User: A glutamate just after a pair of prolines stands out in this site on a Myxococcales 2Fe-2S ferredoxin-type domain-containing protein. The target sequence is: MPEITFESSDGSQKKTVNAPEGGALADLCDDHAAPIPFSCRSASCATCHIEVIEGADALLPPEEEELDVLDAVCSKPPKYRLACCAKLRAGAGKVIVRAQNEY

The starting nanobody is: EVQLVESGGGLVQAGGSLRLSCAASGFTISDYSMYWYRQAPGKEREWVAAIFSSGKTYYADSVKGRFTISRDNSKNTVYLQMNSLKPEDTAVYYCNVVYEYSSYDYSDYWGQGTQVTVSS

A model of the two together, with the target as the first chain:
Amino acid sequence: MPEITFESSDGSQKKTVNAPEGGALADLCDDHAAPIPFSCRSASCATCHIEVIEGADALLPPEEEELDVLDAVCSKPPKYRLACCAKLRAGAGKVIVRAQNEY
Amino acid sequence: EVQLVESGGGLVQAGGSLRLSCAASGFTISDYSMYWYRQAPGKEREWVAAIFSSGKTYYADSVKGRFTISRDNSKNTVYLQMNSLKPEDTAVYYCNVVYEYSSYDYSDYWGQGTQVTVSS
């Protein structure tokens, strides 16, 4: 059963979510008040920039738009992703991500 | 029925080259993003290259400049040309296609993999 932990940028806040069917990280964050900031939610900014601490292969691979935004902030998958674009695979193991920004 | 069949792996000396093939059936490869992953023993599976429906490509830093992803739409086949191979490239290489329907619904298809072994 997939389990994902969202950490704030300074590590002071953490939220662990069980997501048995996987799902969009943005939806999981909204449903559970996770400490990841969002703005555009459409791969047009980097507010939701995250570091993948553990479990990078449990996220679906990035599409072209996400890569363009990551490149603009000199970040590379799989270590860095945009939470608004990322989706957790069903049946994935443990995942830990950390915000790179704050509201 | 969606199937992905990898081939072209083998044993090669460091500095050598191999070309992997991923023959796809049950869908048209140019309509989707196609990915190559690899997994070495005891390591997490990692994404190494992508070719998007637009034809744009992406490479992990560890392989950039050495590996080239391409496709032949008439053969419905994706390729990975691997040059300047290093022992750390030793892994099972997998072809992957993902089709997303919604936040919680997707299709995620993998081939069975092809072993690449690079000797020093």

What surrounds that glutamate?

Expert: Numbered sequentially along each chain, it is the target's Glu63. It follows Leu60, Pro61 and Pro62 in a loop leading into an acidic helix bearing Glu64, Leu67, Asp68 and Asp71. Nearby loops supply Lys76, Pro77, Lys87 and Arg89. All structures and outcomes here are computed predictions, with no experimental confirmation.

User: What happens if the nanobody's tyrosine 58 goes to glycine, glutamate 100 to glutamine and aspartate 108 to glutamine?

Expert: Predicted binding is far weaker, with no reliable pose. In the starting design, Tyr58 in CDR2 rests on the target's Leu67 and Pro77, while Glu100 and Asp108 in CDR3 form salt bridges with its Lys87 and Arg89. Neutral amides cannot keep those bridges, but no single substitution can be blamed.

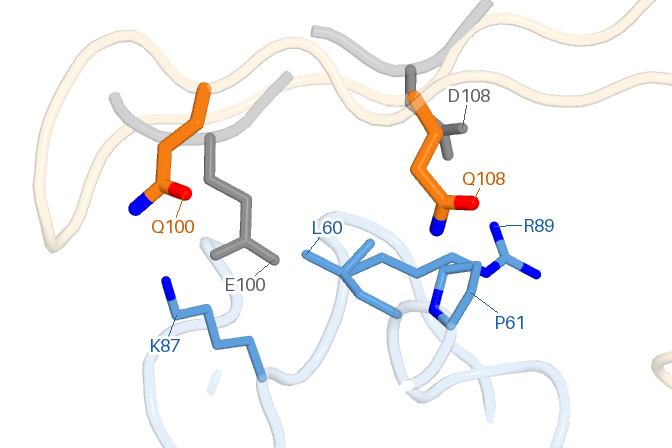
Aspartate 108 to glutamine and glutamate 100 to glutamine near Lys87 and Arg89, with old side chains gray, new ones orange and target residues blue. In every panel, a dashed line is a polar contact in that particular model; the text follows the consensus of the predictions, so the two can differ.

User: And serine 33 to proline, serine 103 to proline and tyrosine 106 to asparagine?

Expert: This is a large predicted loss, and the placement becomes uncertain. The original serines, in CDR1 and CDR3, hydrogen-bond to the target's Glu63 and Asp27 respectively, which proline cannot do. Tyr106 in CDR3 covers the target's Leu60 and bonds to its Ala90 backbone. Any of these substitutions could matter.

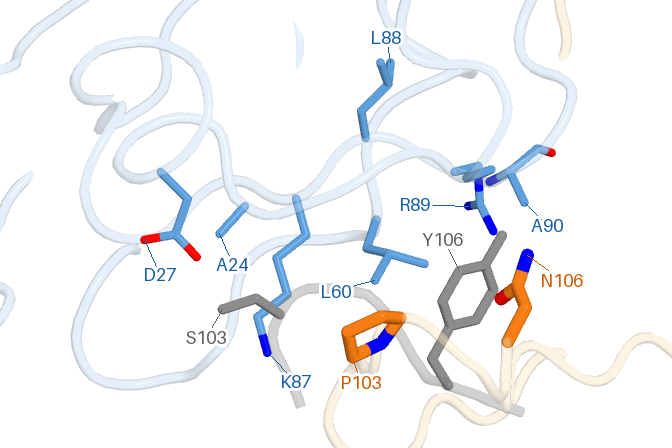
Tyrosine 106 to asparagine and serine 103 to proline, with the target's Asp27, Leu60 and Ala90.

User: What about phenylalanine 52 to arginine with tyrosine 104 to histidine?

Expert: The calculation strongly disfavors the pair and finds no dependable pose. Phe52 in CDR2 lies against the target's Glu63, Glu64 and Leu67, and Tyr104 in CDR3 against its Gly22 and Gly23. Arginine complements the acids in charge but may replace a flat ring poorly, though its effect is not isolated.

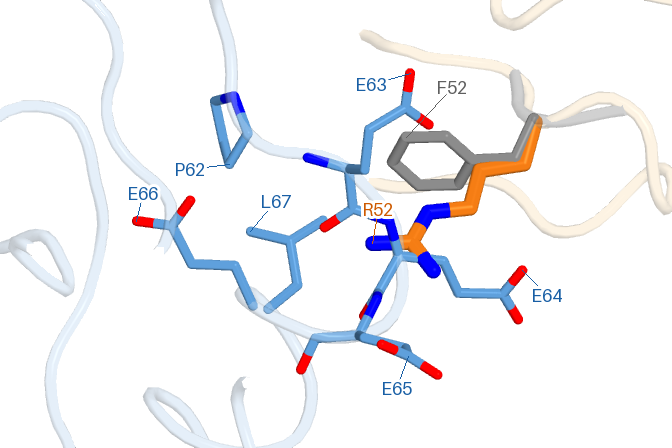
Phenylalanine 52 to arginine, laid onto the earlier pose beside the target's Glu63, Glu64 and Leu67.

User: Tyrosine 58 to alanine alone?

Expert: Predicted binding is essentially unchanged, so the starting design remains the current lead. Alanine only grazes the target's Leu67 and no longer reaches Pro77, while the nanobody's framework Trp47 loses its packing on Pro62 and Leu67. The ring appears dispensable here.

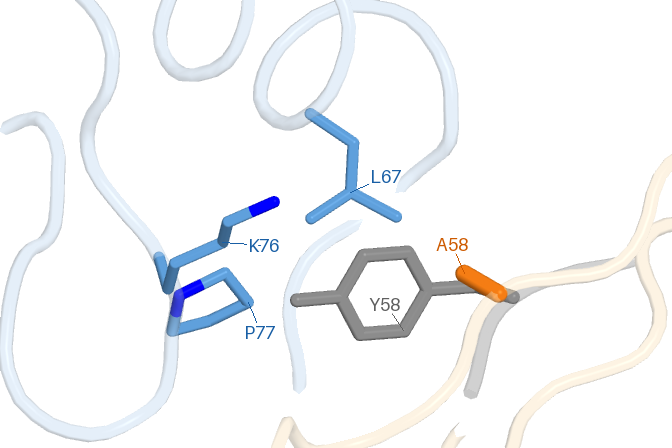
Tyrosine 58 to alanine, with the target's Leu67, Lys76 and Pro77.

User: How about lysine 56 to arginine, asparagine 96 to methionine and aspartate 108 to glutamate?

Expert: Together they are expected to enhance affinity, and this design becomes the current lead. In CDR2, Lys56 pairs with the target's Asp68, whereas arginine's broad charged end also reaches Asp71. In CDR3, Met96 packs on the target's Pro61, which asparagine only brushes. The longer Glu108 keeps the Arg89 salt bridge and adds packing against Leu60 and Arg89. Some contacts go, including the nanobody's Val98 on Pro61, and the credit cannot be divided.

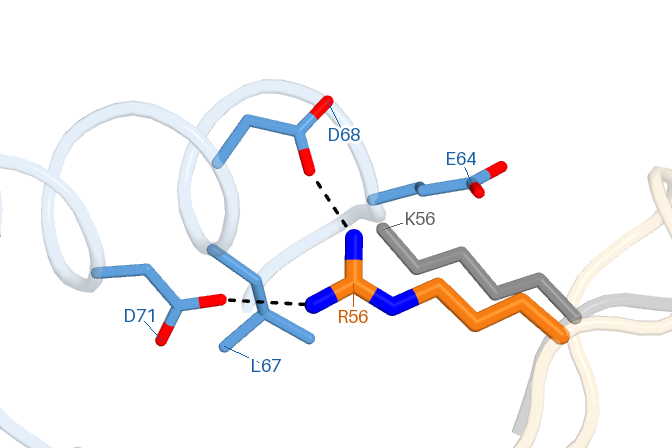
Lysine 56 to arginine, with the target's Glu64, Leu67, Asp68 and Asp71.

User: From there, arginine 56 to methionine and tyrosine 106 to arginine?

Expert: The design underperforms badly in silico, without a credible pose. Methionine cannot form salt bridges with the target's Asp68 and Asp71. Tyr106 lies on the target's Leu60 and Lys87 in the current lead, so arginine there might meet a like charge. Either could contribute.

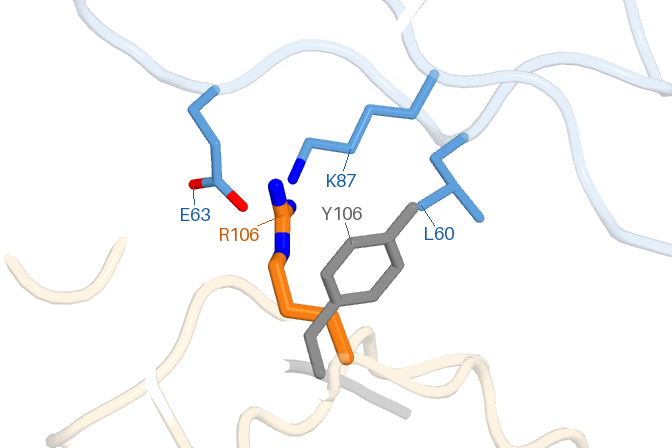
Tyrosine 106 to arginine, with the target's Leu60, Glu63 and Lys87.

User: What does serine 33 to glutamate do?

Expert: It is expected to reduce affinity sharply, and no trustworthy pose emerges. Serine donates a hydrogen bond to the target's Glu63. Glutamate is longer, cannot normally donate that bond, and probably repels its former partner.

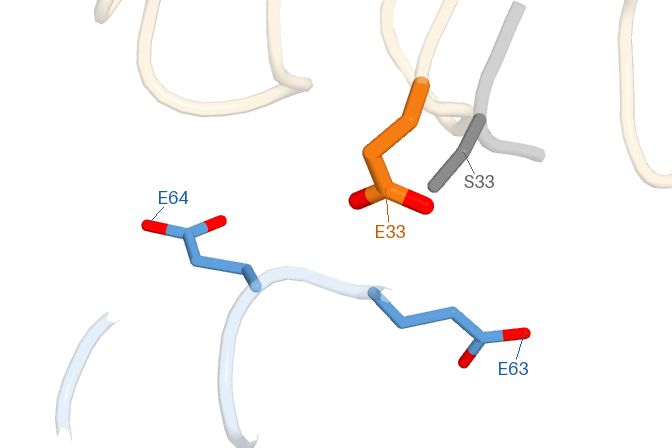
Serine 33 to glutamate, with the target's Glu63 and Glu64.

User: Phenylalanine 52 to isoleucine, plus arginine 56 to glutamine?

Expert: Predicted binding is much weaker, and the pose is unresolved. Branched isoleucine may not reproduce the ring's fit against the target's Glu63, Glu64 and Leu67, while glutamine lacks the charge that pairs with Asp68 and Asp71. Their effects cannot be separated.

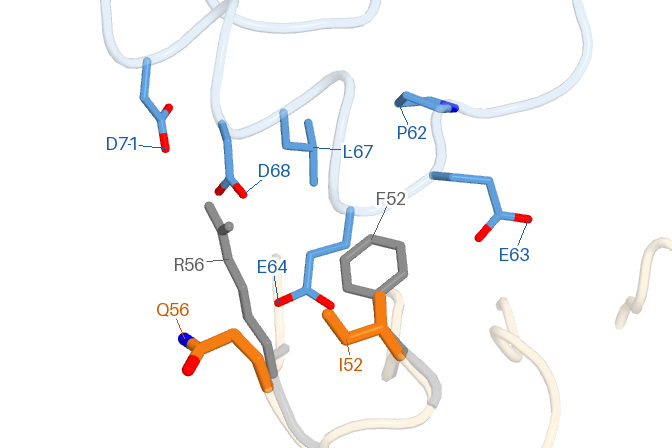
Phenylalanine 52 to isoleucine and arginine 56 to glutamine, laid onto the earlier pose near the target's Glu64, Leu67, Asp68 and Asp71.

User: And phenylalanine 52 to lysine with methionine 96 to valine?

Expert: A large predicted loss follows, with no settled placement. Lysine puts a flexible, charged chain where the ring meets the target's Leu67, and valine may be too short to reach Pro61 as methionine does. Both explanations are tentative.

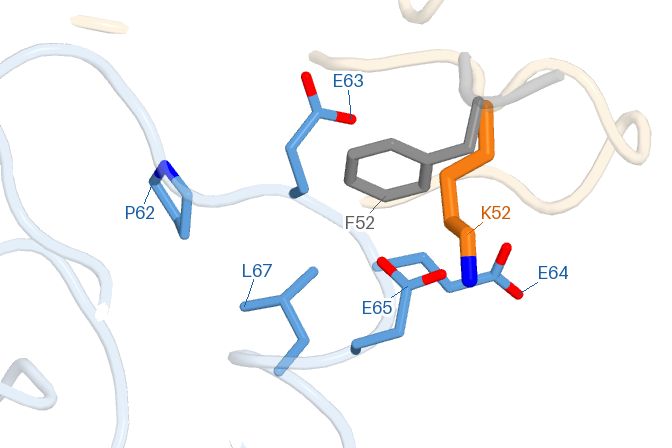
Phenylalanine 52 to lysine, laid onto the earlier pose beside the target's Glu63, Glu64 and Leu67.

User: Phenylalanine 52 to histidine by itself?

Expert: This is heavily disfavored by the calculation, which yields no convincing pose. Histidine is aromatic but smaller and more polar, suggesting that the surface formed by the target's Glu63, Glu64 and Leu67 prefers a larger, more hydrophobic ring.

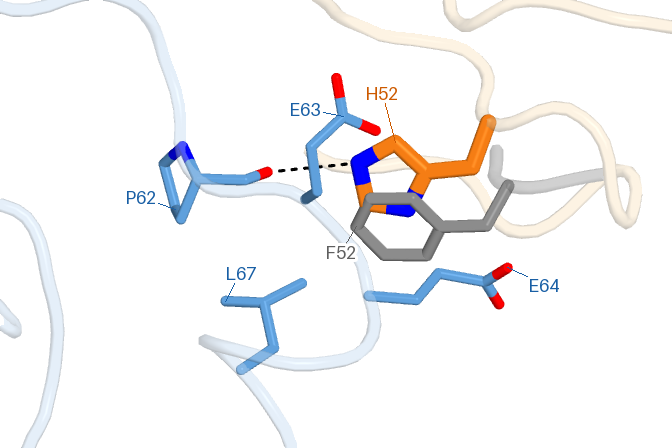
Phenylalanine 52 to histidine, with the target's Pro62, Glu63, Glu64 and Leu67.

User: What about glutamate 100 to tyrosine?

Expert: It outperforms the current lead in silico and replaces it. Despite its salt bridge in the starting design, Glu100 has no consistent target contact by this stage. Tyrosine hydrogen-bonds to the target's Lys87. It also removes a negative charge near Glu63, which may help.

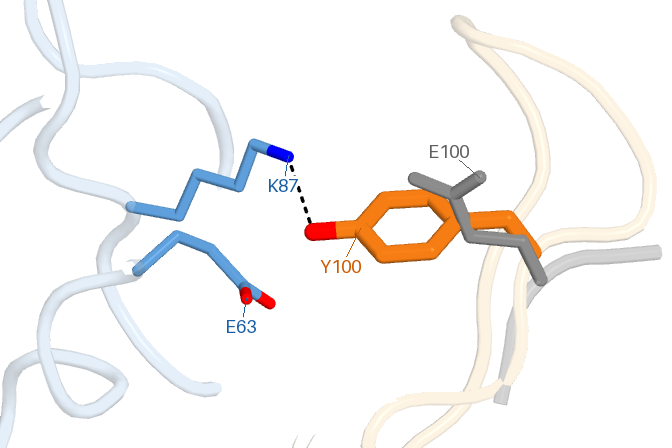
Glutamate 100 to tyrosine, with the target's Glu63 and Lys87.

User: With that in place, phenylalanine 52 to histidine and tyrosine 106 to alanine?

Expert: The pair is expected to reduce affinity greatly, leaving the pose in doubt. Alanine removes the ring covering the target's Leu60 and Lys87. However, His52 alone already gives a large predicted loss, so this says little about position 106.

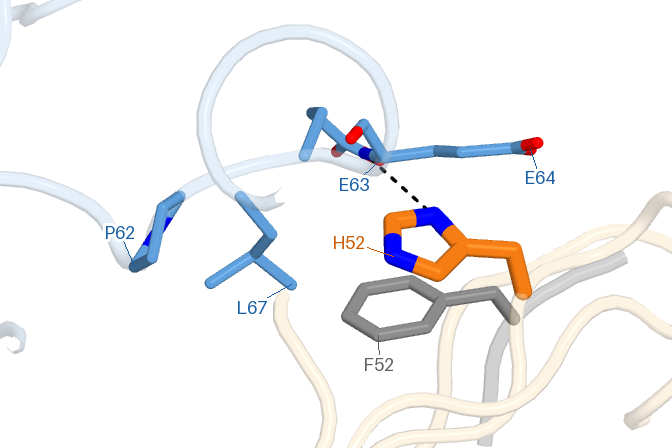
Phenylalanine 52 to histidine, beside the target's Glu63, Glu64 and Leu67.

User: Serine 33 to asparagine?

Expert: Predicted binding is weaker. Asparagine makes only glancing contact with the target's Glu63, losing serine's hydrogen bond, although the nanobody's Tyr100 gains one to that residue. Since even a neutral donor falls short, serine's small size and geometry probably matter.

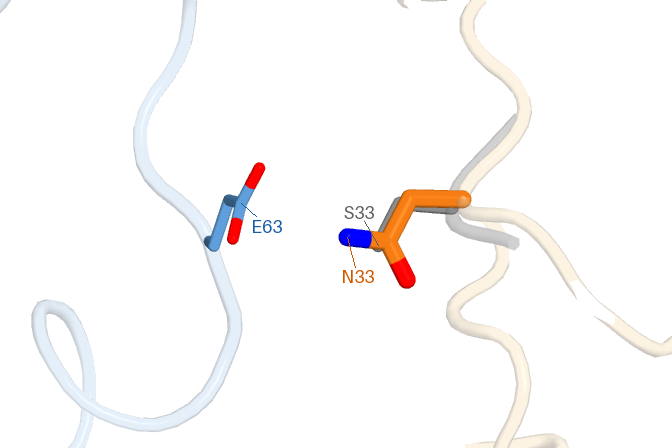
Serine 33 to asparagine, with the target's Glu63.

User: How do serine 33 to aspartate, tyrosine 35 to arginine and tyrosine 100 to phenylalanine fare?

Expert: They underperform by a wide margin in silico, with no reliable placement. Aspartate would confront the target's Glu63 with a like charge. Arginine replaces a CDR1 tyrosine that rests on the target's Pro61 and bonds to the Pro62 backbone, and phenylalanine lacks the hydroxyl that reaches Lys87. The individual costs are unknown.

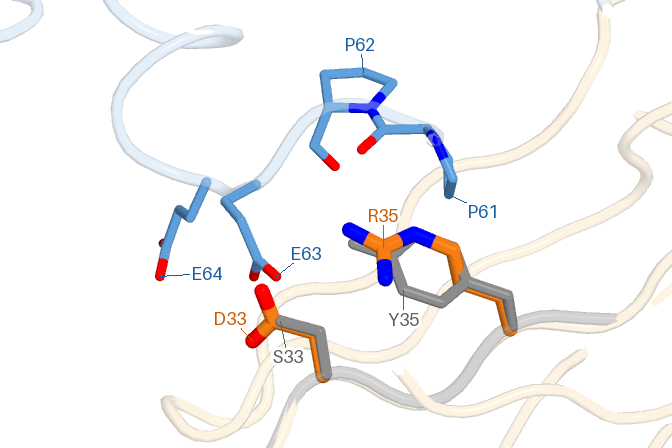
Tyrosine 35 to arginine and serine 33 to aspartate, laid onto the earlier pose by the target's Pro61, Pro62 and Glu63.

User: Phenylalanine 52 to tyrosine, together with tyrosine 99 to leucine?

Expert: This is a predicted gain, making it the current lead. Tyr52 preserves the ring's packing and adds a hydrogen bond to the target's Pro62 backbone. The nanobody's Tyr35 now also bonds to Glu63, Arg56 packs on Leu67, and Tyr100 trades its Lys87 bond for packing on Glu63. Neither residue at CDR3 position 99 touches the target consistently, so the new hydroxyl is the likelier cause, though it is not isolated.

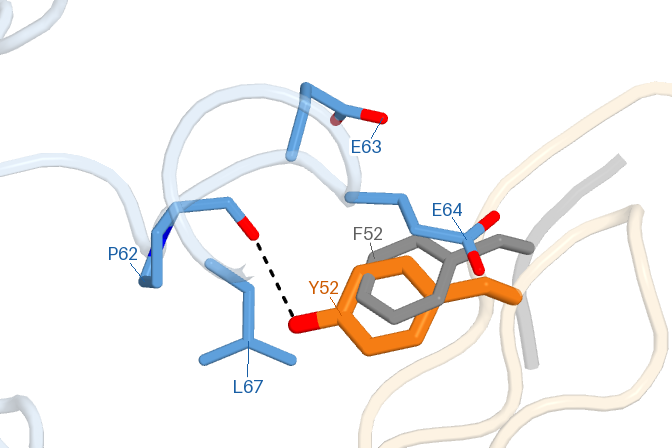
Phenylalanine 52 to tyrosine, with the target's Pro62, Glu63, Glu64 and Leu67.

User: And tyrosine 52 to phenylalanine with arginine 56 to lysine?

Expert: The calculation disfavors this double reversal. Phenylalanine keeps the packing but loses the bond to the target's Pro62 backbone. Lysine retains Asp68 but gives up Asp71 and Leu67. This supports Tyr52 and Arg56 as a pair, without ranking them.

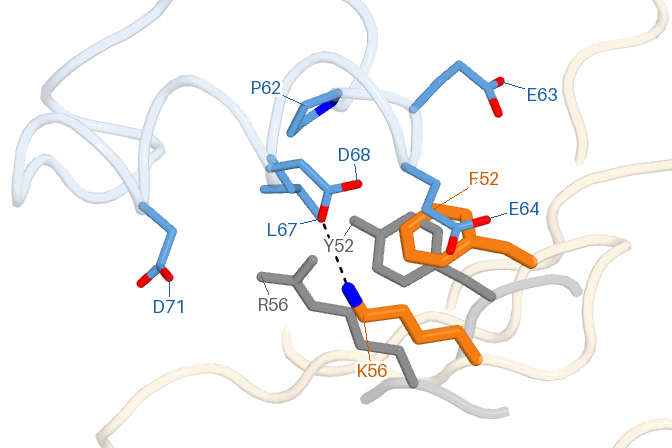
Tyrosine 52 to phenylalanine and arginine 56 to lysine, with the target's Pro62, Leu67, Asp68 and Asp71.

User: Which design is best overall?

Expert: The one carrying Tyr52, Arg56, Met96, Leu99, Tyr100 and Glu108. Its predicted binding is far stronger than the starting design's, with moderate confidence in the modelled interface. Its sequence is: EVQLVESGGGLVQAGGSLRLSCAASGFTISDYSMYWYRQAPGKEREWVAAIYSSGRTYYADSVKGRFTISRDNSKNTVYLQMNSLKPEDTAVYYCMVVLYYSSYDYSEYWGQGTQVTVSS

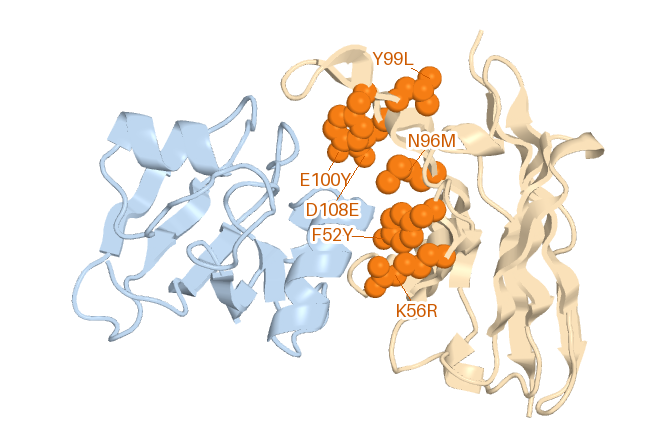
The final complex, with the target pale blue, the nanobody pale orange and side chains differing from the start as orange spheres.

User: What does this target want from a binder?

Expert: The predictions favor close packing and hydrogen bonds around the target's Pro61, Pro62 and Glu63. On the nanobody, that means a small hydroxyl donor at 33 and a six-membered aromatic ring at 52, preferably tyrosine. Tyrosine also outperforms glutamate at 100 in silico.

The favored design has Arg56 spanning the target's Asp68 and Asp71, Glu108 pairing with Arg89, Tyr35 and Met96 against Pro61, and Tyr106 over Leu60, although none of these is tested alone. Position 58 tolerates alanine in the starting design.

The calculations argue against acidic or larger side chains at 33 and against histidine at 52. Nonaromatic residues at 52 and uncharged ones at 56 also look unpromising, though that evidence comes only from combined substitutions.